The starting design is a nanobody of 123 residues, modelled against the large ribosomal subunit protein eL22B of Dictyostelium discoideum, where it lies across a short helix and the tail that ends the chain.

Target: MPNVQKTVVKKSHKFVIDCTAPAGKIVDVAAFEKYLHDRIKVDNKVSNLGSNVVISKDKSKIIINTTIPFSKRYLKYLTKKFLKFKQIRDFLRVVATTKNTYELRYFNIGDSESQE

Starting nanobody: QVQLQESGGGLVQAGGSLRLSCTTSGRTSILAILSWFRQAPGEEREFVGAILLSPDSTYYADSVKGRFTISRDNAKNTFYLQMNSLKTEDTAVYYCAARPRRGEASDGRYAYWGQGTQVTVSS

The two are predicted to dock like this:
């Protein structure tokens, strides 16, 4: 049999960017979702997601499902770029909470830096 | 360098209102957060509230939520603490403070402080 139809099981990867803390105050989650959609490169080309990278929103969380190799650190980079673009980078950290998840957290706004 | 100066402190009866001002000068473009802190005699300095610069988002300590409001007048380089429904527990020296942007010297902490203004709430 020269070619039996092989069922190729594509590995899927799910990533989450949790915007719960700043959503509705300083982060517009819909704008962030669009930014990721427009800026993620596939085959070195922006706006080329097709079915290989699917970006969705669940309340204040951005969900990225991929069937191609995809870097979690690339999402961190784009997230930081978005925060800088919106001039809110000074207020939020991008924190890895699980192997698949980043969380946007405020800096400790009320910390006065007291000694002891 | 940034200079901060508070004004508007004084004596007020419980249930009354008072507005504090903090005027900023110098290299104010390096700032990211403007905040109010307070310190009663023998107590540690405590956070009252903050305003994030661009956008103007505000945050308050639980003890003052609903009673205190922070606002800003960029034309006057001034931000305010409007204190309503004052309680004797609000008696303290009030300080304004500023935290610089990430990447500036002293970023991540309040590097600039005013001298303080006394607020005394009598029963």
């Amino acid at each position: 049999m020269p070619n039996v139809q092989k069922t190729v099981v594509k590995k899927s990867h799910k990533f989450v960017i949790d915007c719960t803390a700043p959503a509705g105050k300083i982060v517009d989650v819909a704008a962030f979702e669009k930014y990721l959609h427009d800026r993620i490169k596939v085959d070195n080309k922006v706006s080329n997601l097709g079915s290989n990278v699917v970006i969705s929103k669940d309340k204040s969380k951005i969900i990225i499902n991929t069937t191609i190799p995809f870097s979690k650190r690339y999402l961190k980079y784009l997230t930081k770029k978005f925060l800088k673009f919106k001039q809110i980078r000074d207020f939020l950290r991008v924190v890895a909470t699980t192997k698949n998840t980043y969380e946007l957290r405020y800096f400790n706004i009320g910390d006065s830096e007291s000694q002891e | 360098q940034v200079q901060l100066q508070e004004s508007g402190g004084g004596l007020v009866q419980a249930g009354g209102s008072l507005r504090l001002s903090c005027t900023t000068s110098g290299r104010t473009s390096i700032l990211a957060i403007l905040s109010w802190f307070r310190q009663a005699p023998g107590e540690e300095r405590e956070f009252v509230g903050a305003i994030l610069l661009s956008p103007d988002s505000t945050y308050y300590a639980d003890s003052v939520k609903g009673r205190f409001t922070i606002s800003r007048d960029n034309a006057k380089n001034t931000f305010y603490l409007q204190m309503n429904s004052l309680k004797t527990e609000d008696t303290a020296v009030y300080y304004c403070a500023a935290r610089p942007r990430r990447g500036e010297a002293s970023d991540g902490r309040y590097a600039y402080w005013g001298q303080g203004t006394q607020v005394t709430v009598s029963s």

Numbering is sequential along each chain and follows no antibody scheme. At the helix, binder A32, R101 and R102 gather around target D90, while binder I33 and L52 meet target F91. Binder P55 and Y59 reach the loop bearing target K25 and I26. The target's tail, from F107 to S112, runs past CDR3 and over the binder's framework aromatics F37, F47 and W113. All structures and outcomes here are computed predictions, not measurements.

The first variant, A32M, lengthens a CDR1 alanine that rests against target D90. The binder is predicted to hold the target less tightly. No reliable pose emerges, so crowding by methionine is only a plausible explanation. The starting sequence remains the working design.

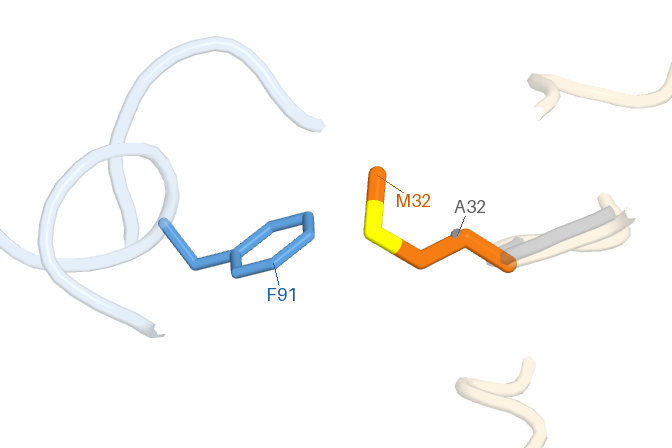
A32M with target F91, showing the old side chain in gray, the new in orange and target residues in blue. Throughout, dashed lines are the polar contacts of just the one model drawn; some don't hold up in repeat predictions, and the text doesn't count them.

S57V replaces a CDR2 serine that only grazes target K25 and I26. Relative to the working design, it is predicted to disfavor complex formation. The binder's placement becomes too uncertain for contacts to explain why.

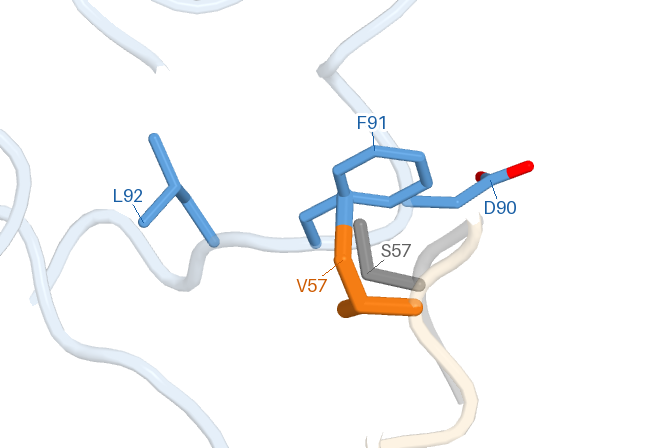
S57V with target D90, F91 and L92, the old binder overlaid on the new pose.

P55W exchanges the CDR2 proline lying against target I26 for tryptophan. Modelled binding is weaker. There is no dependable pose, but either the added bulk or the loss of proline's backbone restraint could unsettle the loop.

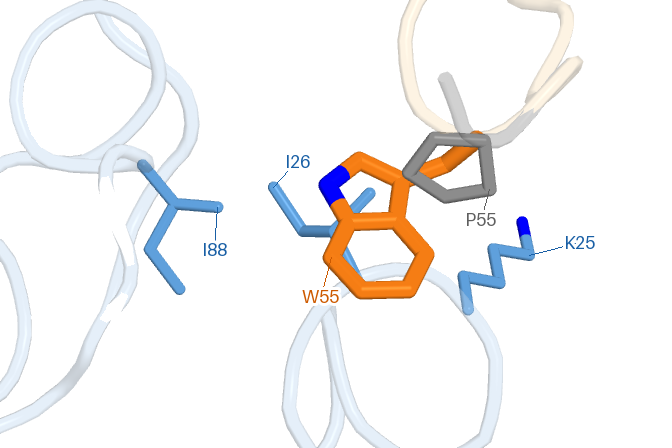
P55W with target K25, I26 and I88.

R102N removes a CDR3 arginine that touches target R89, D90 and F107, its positive charge close to that of R89. The replacement seems to leave predicted affinity about intact and is not kept. Asparagine preserves the backbone hydrogen bond to D90 and adds one from its side chain, but gives up R89 and F107. Relief of repulsion may be offset by lost packing.

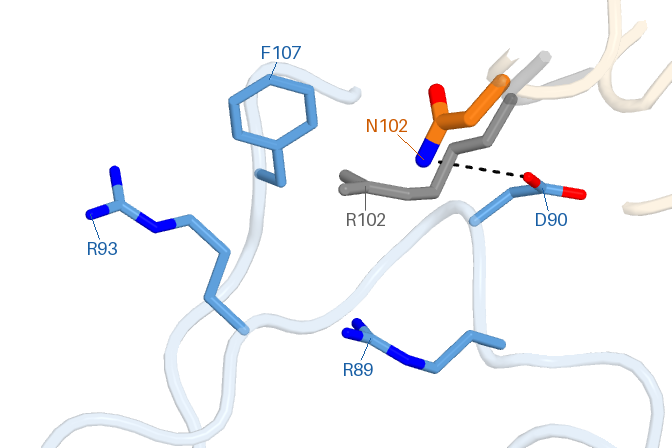
R102N with target R89, D90, R93 and F107.

I33Y puts a phenol ring where a CDR1 isoleucine meets target F91. Compared with the working design, this variant shows a loss of computed affinity. Its pose is unresolved; tyrosine may be too long or too polar for this hydrophobic contact.

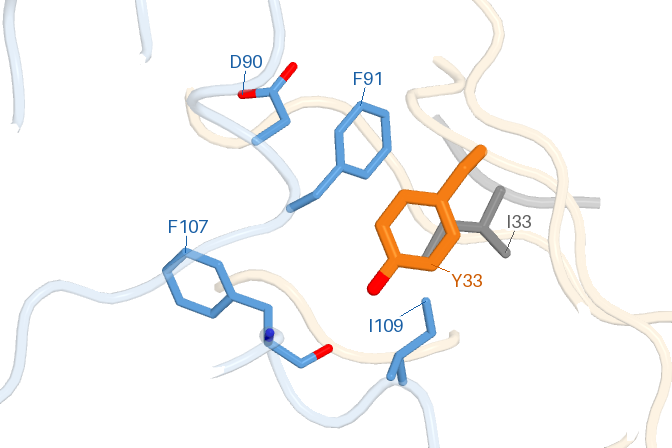
I33Y with target D90, F91, F107 and I109.

G103S adds a small side chain at a CDR3 position with no persistent target contact. The binder is expected to hold about as tightly as before, and glycine stays. Serine also fails to engage the target, which probably explains the indifference.

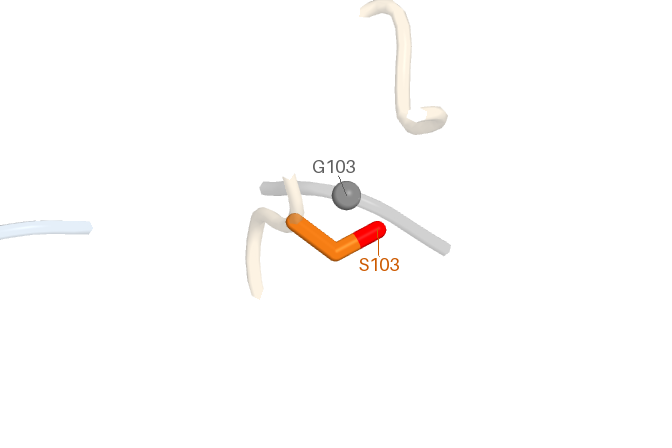
G103S, with no target residue close enough to draw.

S54G strips the side chain from a CDR2 serine that brushes target Q87, I88 and F91. Relative to the working design, it favors complex formation in the prediction and is carried forward. Glycine makes no lasting contact itself, but neighboring P55 now reaches target F91, and binder Y110 settles against target I109. Glycine's small size or backbone freedom may let CDR2 sit closer to the helix.

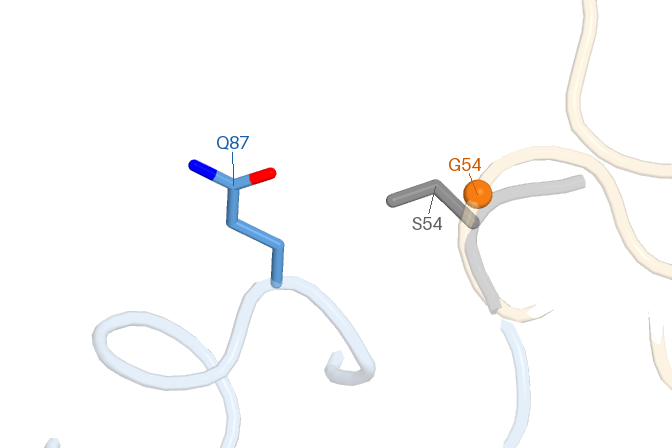
S54G with target Q87.

G108P, made on the S54G background, restrains a CDR3 glycine that skims target Q115. Predicted binding is probably weaker, and the replacement is dropped. Proline finds no steady partner. Binder R109 gains a salt bridge to target D111, but CDR3 loses packing against target R89, F107 and I109, suggesting an unhelpful shift of the loop.

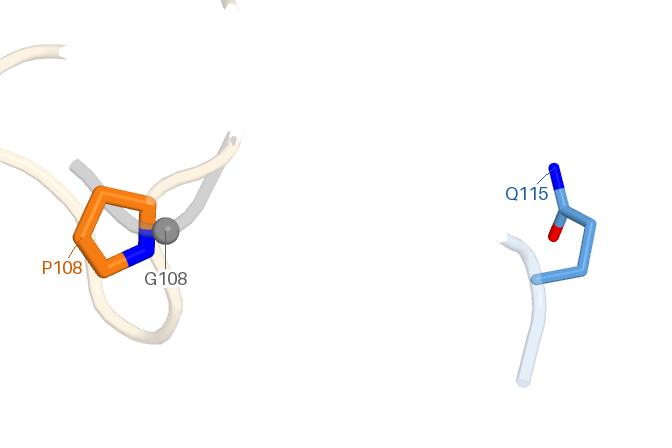
G108P with target Q115.

R101H replaces the CDR3 arginine that forms a salt bridge with target D90. Computed affinity seems essentially intact, and arginine is retained. Histidine hydrogen-bonds to the same aspartate, so a polar partner may suffice here without a full charge.

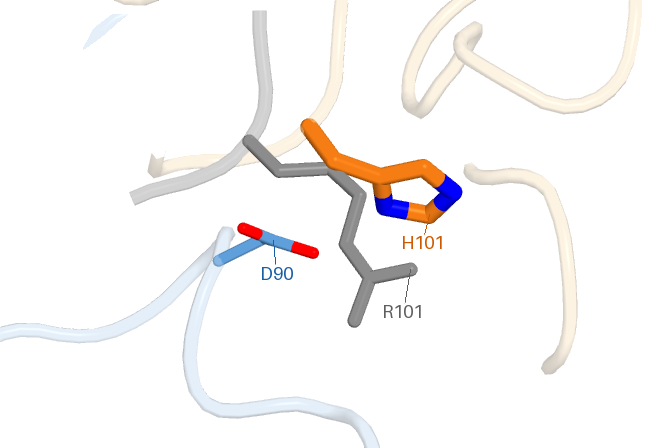
R101H with target D90.

R109V shortens a CDR3 arginine lying against target S114. In comparison with the working design, the variant shows a large loss of predicted affinity. It cannot be placed with confidence. The target's tail is rich in acidic residues, and a short, uncharged valine plausibly forfeits their attraction to arginine.

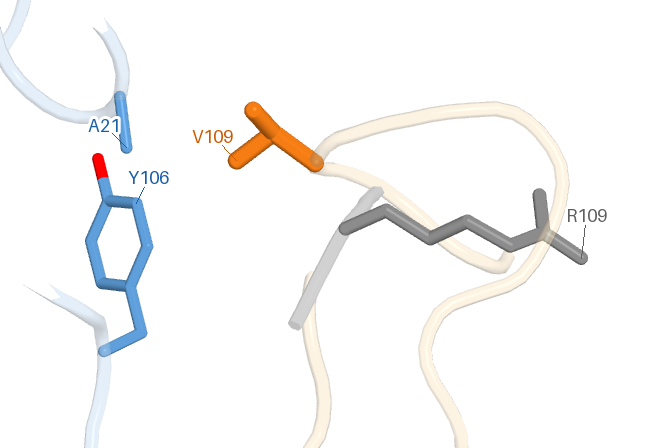
R109V with target A21 and Y106, the old binder overlaid on the new pose.

I33E introduces a carboxylate where isoleucine contacts target F91. The binder is predicted to hold far less tightly, and it finds no settled pose. Burying a charge beside an aromatic ring is generally costly; together with I33Y, this suggests that the position needs a compact, nonpolar side chain.

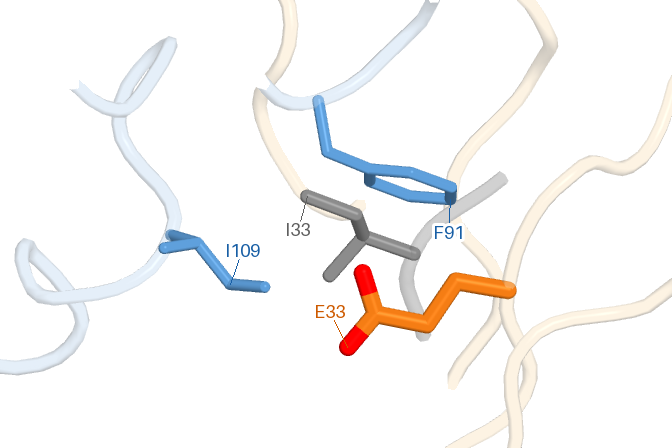
I33E with target F91 and I109.

S57F places an aromatic ring on the residue that lightly touches target K25 and I26. Relative to the working design, modelled complex formation is about unaffected, and serine stays. Phenylalanine packs against both residues, but binder T58 loses its backbone hydrogen bond to K25, and binder Y59 its packing on target Y106. The gains and losses may cancel.

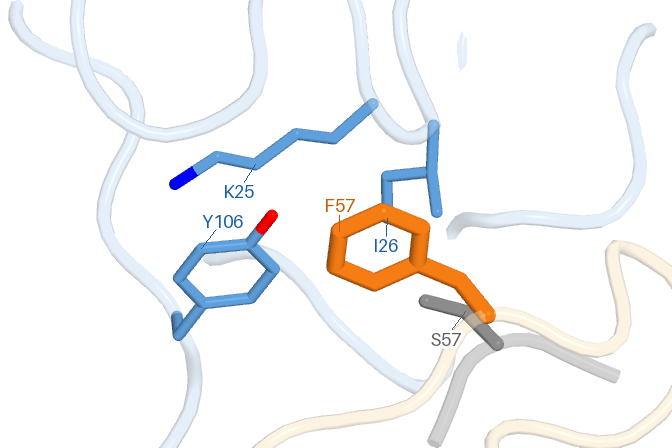
S57F with target K25, I26 and Y106.

A32Y sets a large ring in place of the alanine next to target D90. Predicted binding is much weaker, with no trustworthy pose. Methionine is harmful here and the bulkier tyrosine markedly so, which points to a shortage of room.

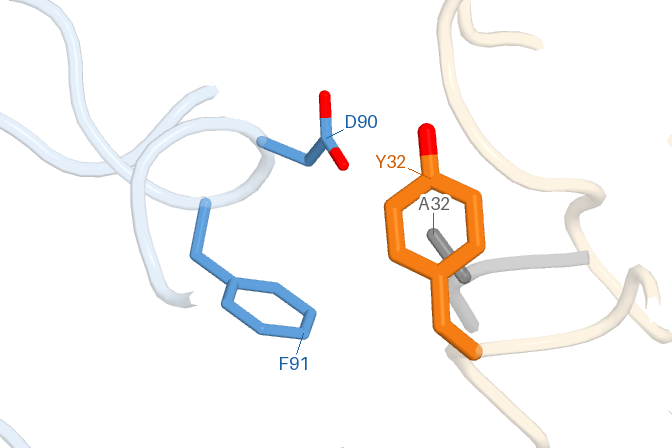
A32Y with target D90 and F91.

D107P replaces a CDR3 aspartate that has no stable contact with the target. It seems to enhance computed affinity, and the working design becomes S54G/D107P. Proline makes no steady contact either, so the interface does not explain the gain. It might stiffen the loop in a useful shape, or help by removing a negative charge from a binder that faces an acidic tail.

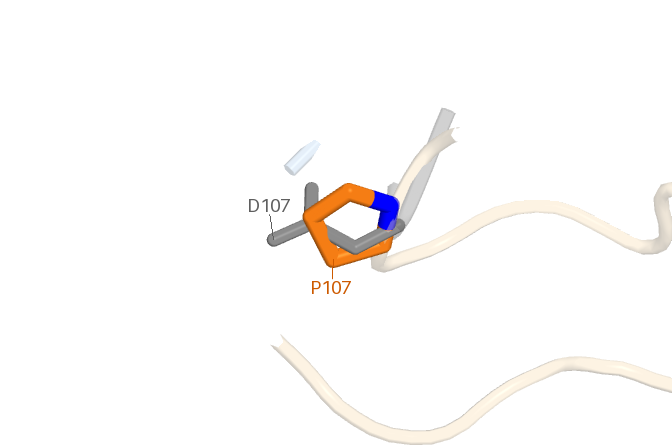
D107P, with no target residue near enough to draw.

S57V is now tried on this background, where the serine still just reaches target K25 and I26. Compared with the working design, the variant again loses predicted affinity. Valine packs against both residues, but the bond from binder T58 to K25 disappears, as do contacts of binder L52 with target I109 and binder R99 with target D90. Since the larger phenylalanine is tolerated, branching next to the backbone is a likelier cause than size.

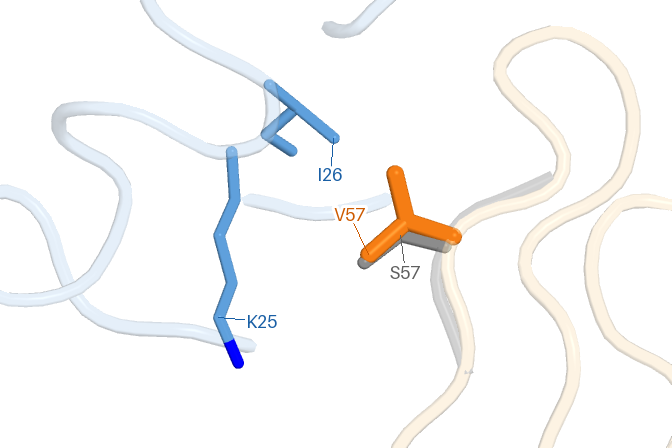
S57V with target K25 and I26.

R102L replaces the arginine that here touches target R89 and D90 and hydrogen-bonds to both, despite sharing the charge of R89. The binder is predicted to hold slightly more tightly, and leucine is kept. It preserves the backbone bond to D90 and packs against both D90 and target F107. Asparagine also removed the charge, on the starting background and without benefit, so the nonpolar contact with F107 may make the difference.

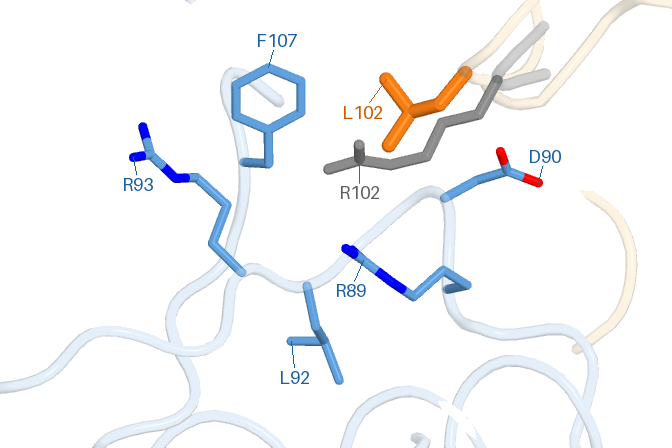
R102L with target R89, D90, L92, R93 and F107.

The best design overall is S54G/R102L/D107P. It is predicted to bind far better than the starting nanobody, although confidence in its modelled interface is only moderate.

Final nanobody: QVQLQESGGGLVQAGGSLRLSCTTSGRTSILAILSWFRQAPGEEREFVGAILLGPDSTYYADSVKGRFTISRDNAKNTFYLQMNSLKTEDTAVYYCAARPRLGEASPGRYAYWGQGTQVTVSS

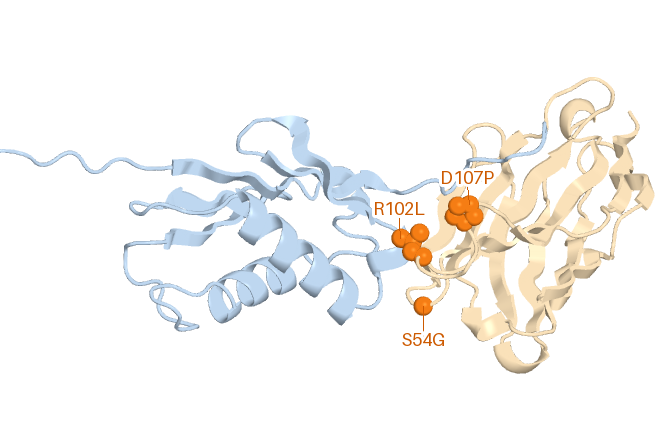
The final complex, with the target in pale blue, the binder in pale orange and the side chains changed by S54G/R102L/D107P as orange spheres.

The predictions favor a binder that fits closely around target D90 and F91 while supporting the tail. At the helix, this means a small residue at binder position 32, a compact hydrophobic one at 33, and L52 and P55 spanning target F91 and I26. Position 101 offers D90 a polar partner, either arginine or histidine, and leucine is slightly preferred at 102, near the positive target R89. Binder T58 and Y59 hold the edge formed by target K25 and Y106.

Along the tail, binder R99 and Y110 hydrogen-bond to the target backbone, and F37, F47 and W113 supply an aromatic surface, though none of these is tested by replacement. Binder R109, which ends up in a salt bridge with target E113, appears well worth keeping. Loop positions without steady contacts matter too: glycine is favored at binder 54 and proline at 107, although proline at 108 is probably harmful. The predictions argue against bulk at 32, tyrosine or a negative charge at 33, tryptophan at 55, and valine at either 57 or 109.